Client: My target is an antibiotic biosynthesis monooxygenase from Dysgonomonas. The site is a mostly helical surface with a strand alongside, and the binder is a nanobody.

Target: MDSGKVESTVVLKCKADKIEQFKIAVSQLVHETVKEPGCEIFKIFQNKAQPDEFILWEIFKDEASLDLHMKSEYTQECFSLGLFEVVSATHHTEVI

Starting nanobody: DVQLVESGGGLVQPGGSLRLSCAASGFTFSDHVMSWFRQAPGKEREFIGAISRSGDKTYYADSEKGRFTISRDNSKNTLYLQMNSLRPEDTAVYYCAAIVRDYSGGNPPSLYWGQGTLVTVSS

Predicted complex (target, then binder):
Amino acid sequence: MDSGKVESTVVLKCKADKIEQFKIAVSQLVHETVKEPGCEIFKIFQNKAQPDEFILWEIFKDEASLDLHMKSEYTQECFSLGLFEVVSATHHTEVI
Amino acid sequence: DVQLVESGGGLVQPGGSLRLSCAASGFTFSDHVMSWFRQAPGKEREFIGAISRSGDKTYYADSEKGRFTISRDNSKNTLYLQMNSLRPEDTAVYYCAAIVRDYSGGNPPSLYWGQGTLVTVSS
Repeated sequence: MDSGKVESTVVLKCKADKIEQFKIAVSQLVHETVKEPGCEIFKIFQNKAQPDEFILWEIFKDEASLDLHMKSEYTQECFSLGLFEVVSATHHTEVI
Repeated sequence: DVQLVESGGGLVQPGGSLRLSCAASGFTFSDHVMSWFRQAPGKEREFIGAISRSGDKTYYADSEKGRFTISRDNSKNTLYLQMNSLRPEDTAVYYCAAIVRDYSGGNPPSLYWGQGTLVTVSS
């Protein structure tokens, strides 16, 4: 497995009346993030049983790549619009 | 340490105006999109608006368009909220916020909040 990679799973809880606005915002976020040289995976999933819950799976090549992602204006804008809360985040590594 | 300190709240009559300030420290203010939120008694925290890093773009909740103006002064590390035509429904604690990454390496990025400033709109 690659050492130094930053891999996380983030659970997001969207405000019930903001789900469509959230989907639009995260579509823009994913579109820009996958262009980043340091982004290896950036995928957002909706929980079928709880449509206001979303799961982000992300892998960046290193801490510096994650830092650049977090400082980008499109990331800052997405997180600053009050559409969701971060319920949990887990940093992890691949077992196999 | 990241700090956001709101000020400028107070008691104002309906139809009045207030200008709120948010003093920021502990991070590079000009690198961050900044937001305003409010929380009325018994309600969830509500988004008011956000402003781009340079201040050239602003974003407002649909319900607040036209009455509130967000601005920033990056040389003073200060965010502003100008509120006009205030109504009793605007009574709330007002918070500024930013997404700041915790560089300790174990925490997700989080929305940092100030302590808030109370605005009361009453006859």

Consultant: All structures and outcomes here come from comparing computed models, and none is measured. Numbering runs sequentially along each chain, and residues are the nanobody's unless I assign them to the target. Each mutant is compared with the reference, the best design so far.

Client: Does I99R+R101K+G106K impair binding?

Consultant: In CDR3, I99 rests on target F79 and G106 grazes target H91. R101 forms salt bridges with target E63 and D67 and lies against target L66 and M70. Yes, predicted binding is impaired. The mutant cannot be placed reliably, but a charge beside the target's phenylalanine may contribute.

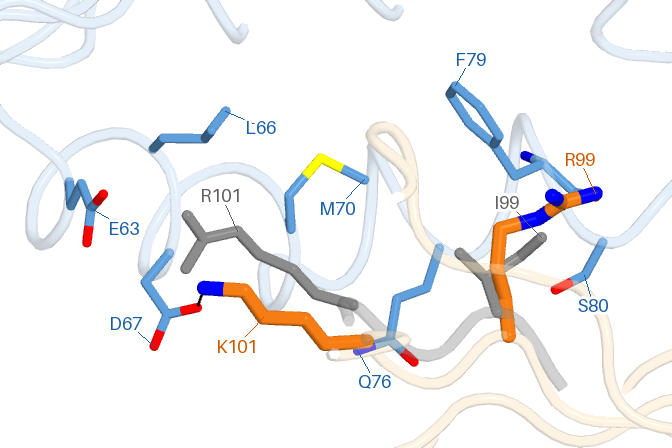
R101K and I99R near target E63, D67, M70 and F79, with old side chains gray, new ones orange and target residues blue. Dashes in these pictures mark polar contacts in a single prediction; the description keeps to bonds found in a majority of the models.

Client: Would V33R+R53G hurt how it sticks?

Consultant: V33 in CDR1 touches target Q76, while R53 in CDR2 pairs with target E73 and hydrogen-bonds to the backbone of target K71. Yes, it's predicted to hurt badly. No trustworthy pose emerges, though arginine may be too long for the valine's space.

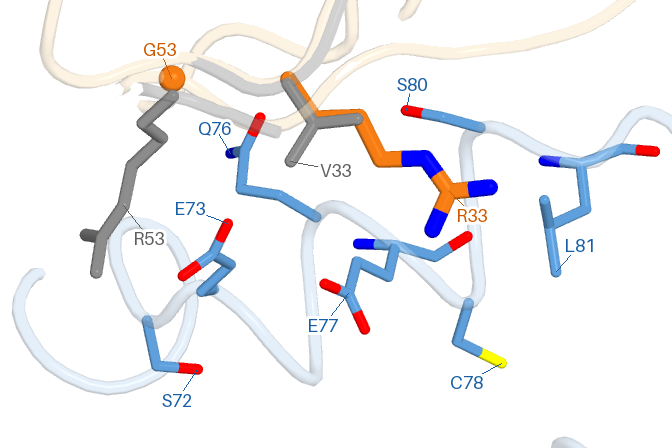
V33R+R53G overlaid on the reference pose, near target E73, Q76 and E77.

Client: Explain what S35H+I99D+G105Y does.

Consultant: S35 in CDR1 brushes target S80, I99 meets target F79, and G105 in CDR3 has no stable partner. The combination greatly impairs modelled binding. Its placement is uncertain, but aspartate would plausibly be costly to bury against an aromatic ring.

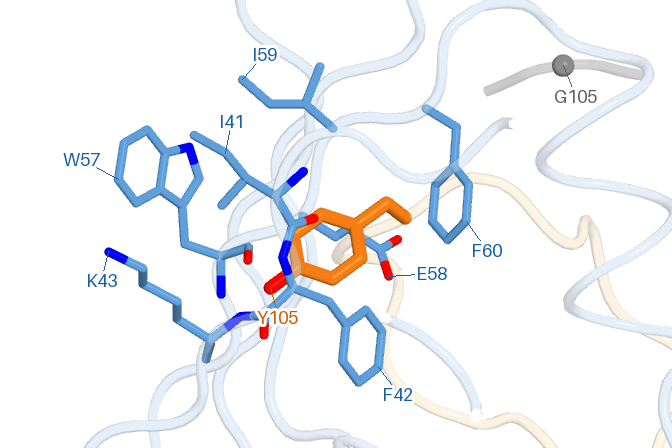
G105Y overlaid on the reference pose, with target F42, W57 and F60.

Client: If only G105D were made, would binding suffer?

Consultant: G105 holds nothing on the target consistently. No, binding is expected to hold steady. The aspartate finds no partner either, which probably explains it.

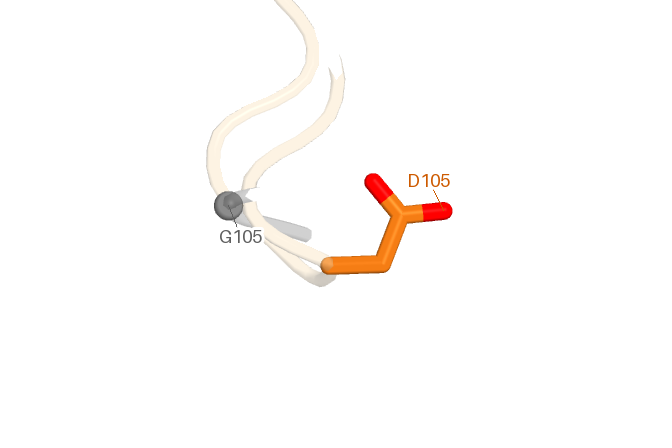
G105D, with the reference overlaid on the mutant's pose and no target residue close enough to draw.

Client: How would you categorise R53K+Y59A+G105K?

Consultant: R53 engages target K71 and E73, and G105 is free. Y59 in CDR2 hydrogen-bonds to target E77 and leans on target L81. I'd call it affinity-reducing in the predictions. There is no dependable pose, but alanine can replace neither tyrosine's ring nor its hydroxyl, which may matter.

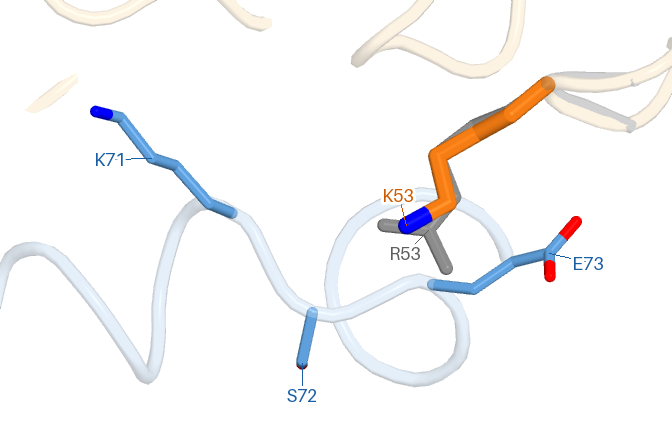
R53K overlaid on the reference pose, beside target K71, S72 and E73.

Client: Can V33T+R53W+G106Y be regarded as beneficial?

Consultant: V33 sits against target Q76, R53 against target E73, and G106 just reaches target H91. No, it is predicted to be highly detrimental. The new contacts are unresolved, so crowding by the aromatic rings, or added polarity at position 33, is only a guess.

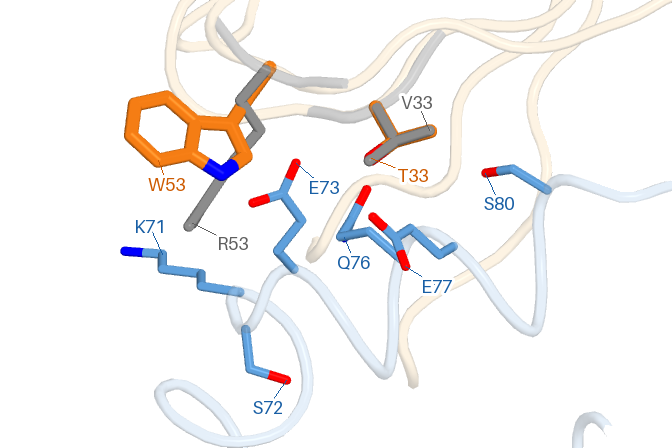
R53W and V33T overlaid on the reference pose, near target K71, E73 and Q76.

Client: Does I99P impair binding?

Consultant: This replaces the isoleucine lying on target F79. No, it greatly improves predicted binding and becomes the reference. P99 rests on target Q76, and framework F37 picks up target L81, though Y59 stops packing against target E77. Proline restricts the backbone, so it may hold CDR3 in a suitable shape while keeping this spot uncharged.

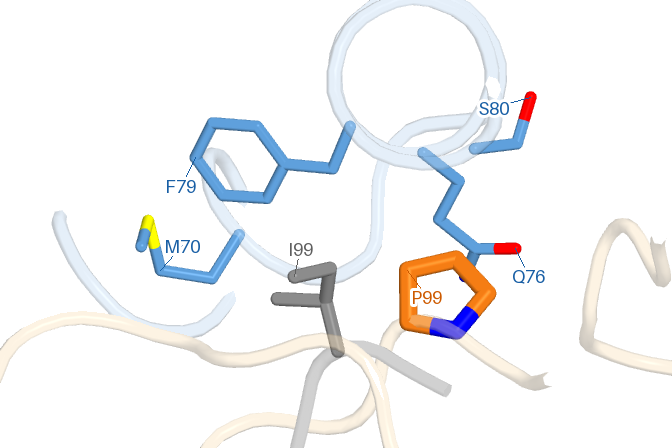
I99P among target M70, Q76, F79 and S80.

Client: Would G105D hurt on this reference?

Consultant: G105 still lacks a lasting contact. No, the model suggests no real effect. D105 also stays unengaged, and R101 loses its salt bridge to target E63 at no apparent cost.

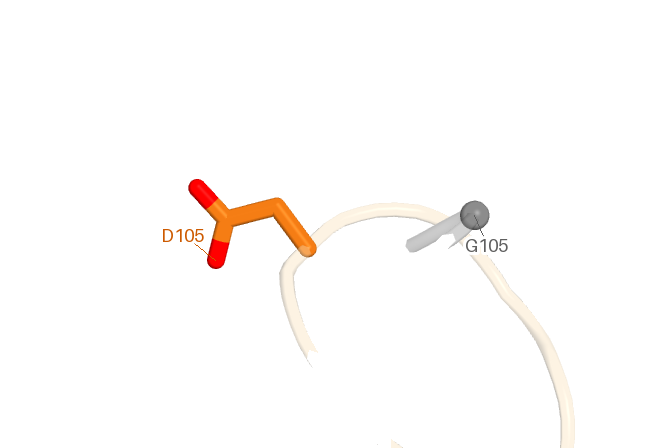
G105D, with the reference superimposed on the mutant's pose and no target residue within drawing range.

Client: Explain what H32Y does to binding.

Consultant: H32 in CDR1 lies against target Q76. The replacement leaves predicted binding essentially unchanged. Tyrosine touches the same residue, so one ring seems to stand in for the other. The bridge from R101 to target E63 again drops out.

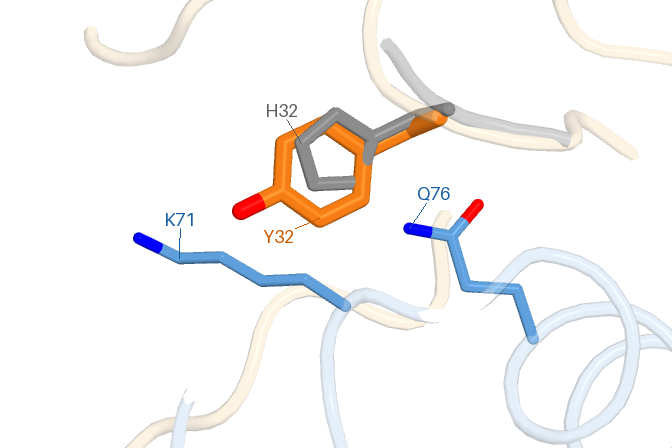
H32Y beside target K71 and Q76.

Client: If P109D+L111I were made, would binding suffer?

Consultant: In CDR3, P109 nestles against target M70 and F79, while L111 skims target F79, S80 and G82. Yes, computed binding suffers severely. The nanobody shifts, D109 has no stable contact, and I111 only grazes target F79. Trading a nonpolar ring for a charge at this hydrophobic patch is the likelier cause, though neither replacement is isolated.

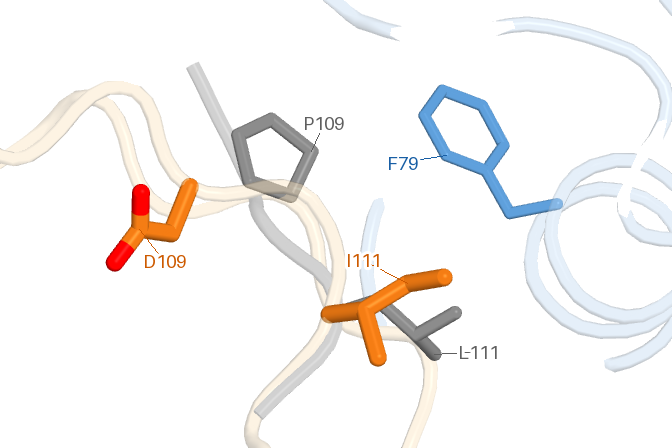
P109D+L111I near target F79, with the reference overlaid on the mutant's pose.

Client: Categorise A50S+L111H for me.

Consultant: A50 in CDR2 lightly touches target S80, and L111 is at the fringe of target F79. The pair is predicted to be affinity-neutral. In a shifted pose, S50 hydrogen-bonds to target S80 and H111 to the backbone of target F79. Salt bridges to target E63 and E73 disappear, as does F37's contact with target L81, so gains and losses may cancel.

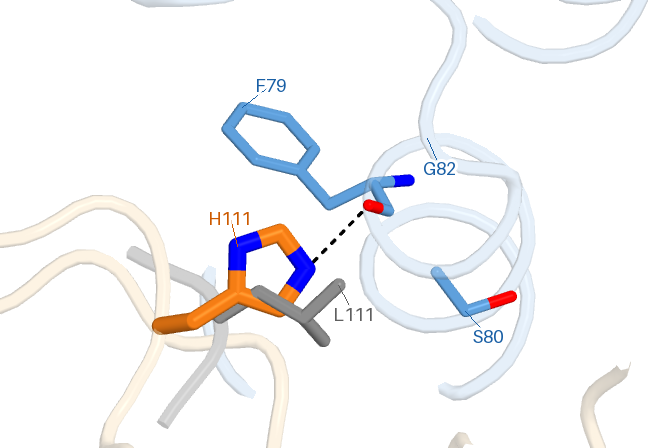
L111H near target F79, S80 and G82.

Client: Can H32Q+V33N be considered beneficial?

Consultant: Both old residues touch target Q76, and V33 also rests on target E73. No, the prediction is that it's detrimental. Q32 hydrogen-bonds to target Q76 and N33 to target S80, but D31 and R53 lose their backbone bonds to target Q76 and E73, respectively. The amides may disturb a close fit that their new bonds cannot make up for.

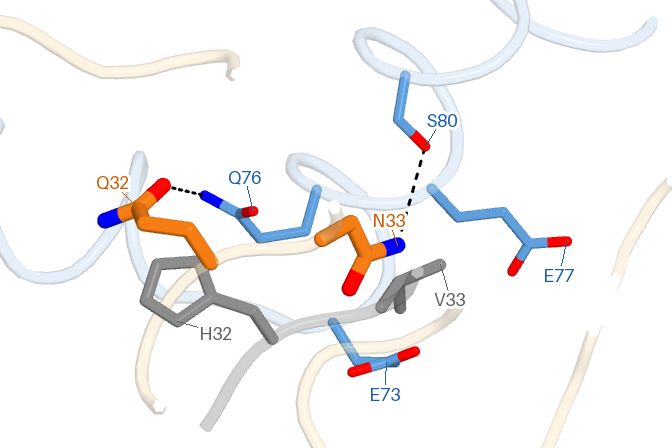
H32Q+V33N facing target E73, Q76, E77 and S80.

Client: Does R53S+R101L impair binding?

Consultant: Both arginines make salt bridges, R53 with target E73 and R101 with target E63 and D67. No, modelled binding improves, making this the reference. The pose shifts, S53 hydrogen-bonds to target E73, and L101 settles against target M70, T75, Q76 and F79. Y103 in CDR3 also gains target M70. Nonpolar packing may outweigh the lost charge pairs, but the credit belongs to the replacements jointly.

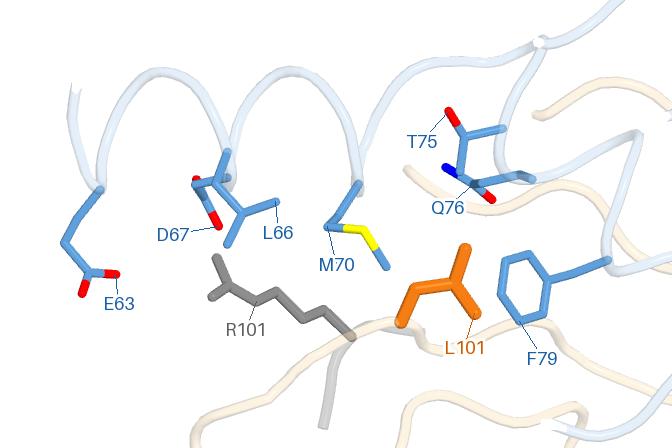
R101L with target E63, D67, M70, T75, Q76 and F79.

Client: Would S53Y+P108G+L111F hurt?

Consultant: S53 bonds to target E73, P108 in CDR3 sits on target V86, and L111 brushes target F79, S80 and G82. Yes, it's predicted to hurt. Y53 adds hydrogen bonds to target K71 and Q76, and F111 meets target S80, but G108 lets go of the target. Glycine may loosen CDR3 enough to outweigh those gains.

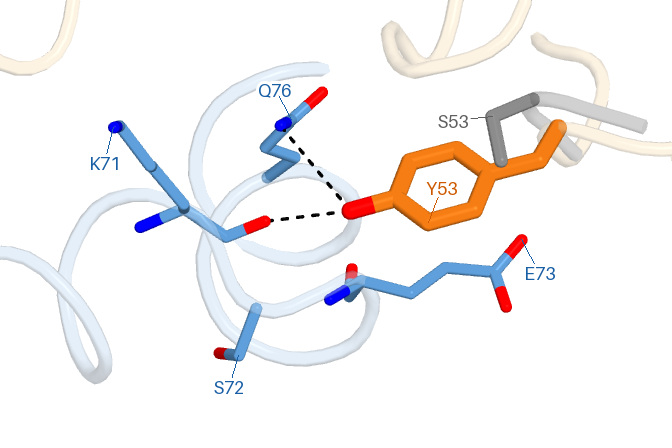
S53Y beside target K71, S72, E73 and Q76.

Client: Explain what S53R+V100P+G105D does.

Consultant: S53 holds target E73, while V100 and G105 in CDR3 have no regular partners. The combination enhances predicted binding and is carried forward. R53 bonds to the backbone of target K71, P100 lies on target F79, and D105 stays free. Y103 gains a hydrogen bond to target D67 and framework R45 one to target K15, while L101 loses target M70, T75 and Q76. Adjacent prolines may stiffen the loop usefully, though no single replacement can take the credit.

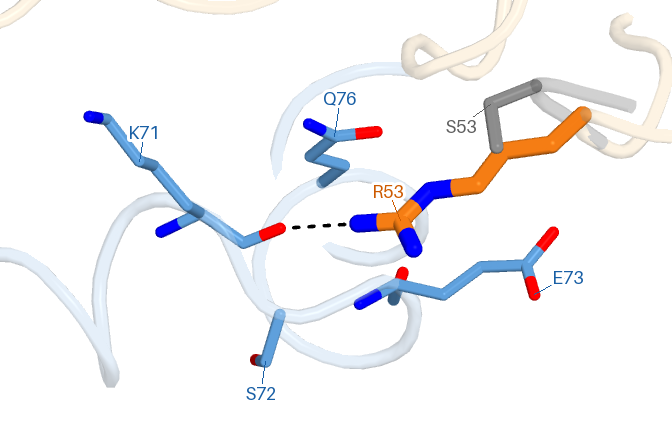
S53R beside target K71, S72, E73 and Q76.

Client: If H32Y were made now, would binding suffer?

Consultant: Here H32 only grazes target Q76. No, it is expected to hold steady, and the reference stays. Y32 makes fuller contact with that glutamine, which apparently adds little.

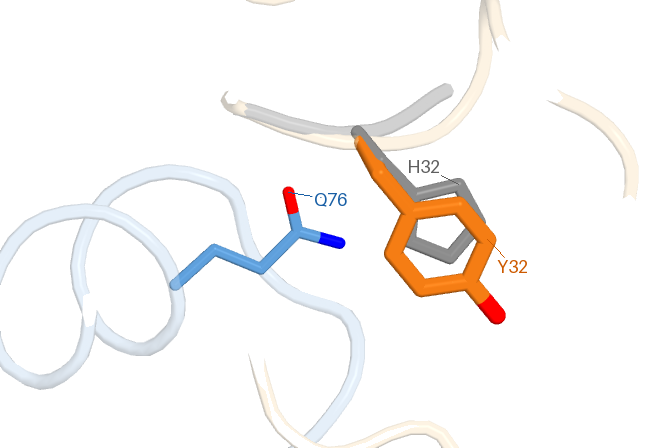
H32Y next to target Q76.

Client: Which design ranks highest overall?

Consultant: The one carrying I99P+V100P+R101L+G105D, with position 53 back at arginine. Its predicted binding is far better than the starting nanobody's, and its interface is modelled with confidence.

Its sequence: DVQLVESGGGLVQPGGSLRLSCAASGFTFSDHVMSWFRQAPGKEREFIGAISRSGDKTYYADSEKGRFTISRDNSKNTLYLQMNSLRPEDTAVYYCAAPPLDYSDGNPPSLYWGQGTLVTVSS

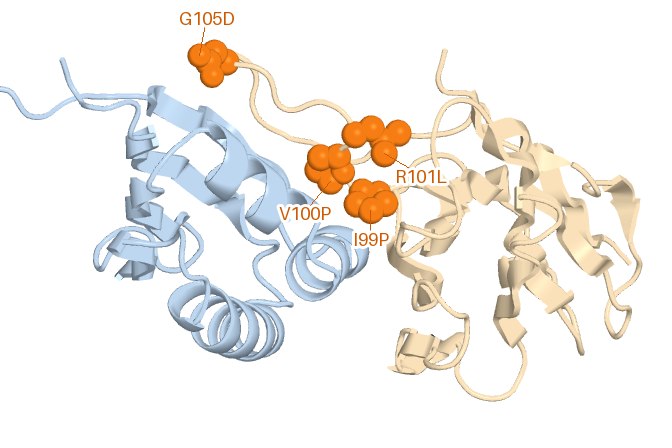
The whole final complex, with the target pale blue, the nanobody pale orange and side chains that differ from the start as orange spheres.

Client: So what does this target want from a binder?

Consultant: The predictions favor a proline-rich CDR3 with a nonpolar face: P99 on target Q76, P100 and L111 on target F79, P108 on target V86, and P109 across target M70, F79 and V86. Proline at 99 has the clearest support, since it helps on its own. P100 and L101 are favored only as parts of combinations.

Around that core, they favor a compact valine at 33, a hydrogen-bonding arginine or serine at 53 beside target E73, and tyrosines at 59 and 103 for target E77 and D67. Framework F37 and F47 cover target G82 and L81. Position 32 accepts histidine or tyrosine, and 105 glycine or aspartate.

They argue against charges at 99 or 109, polar replacements at 33, large aromatics at 53, and stripping the side chain from 59 or 108, although each warning comes from mutants with several changes. Extra hydrogen bonds or salt bridges do not by themselves mean better predicted binding.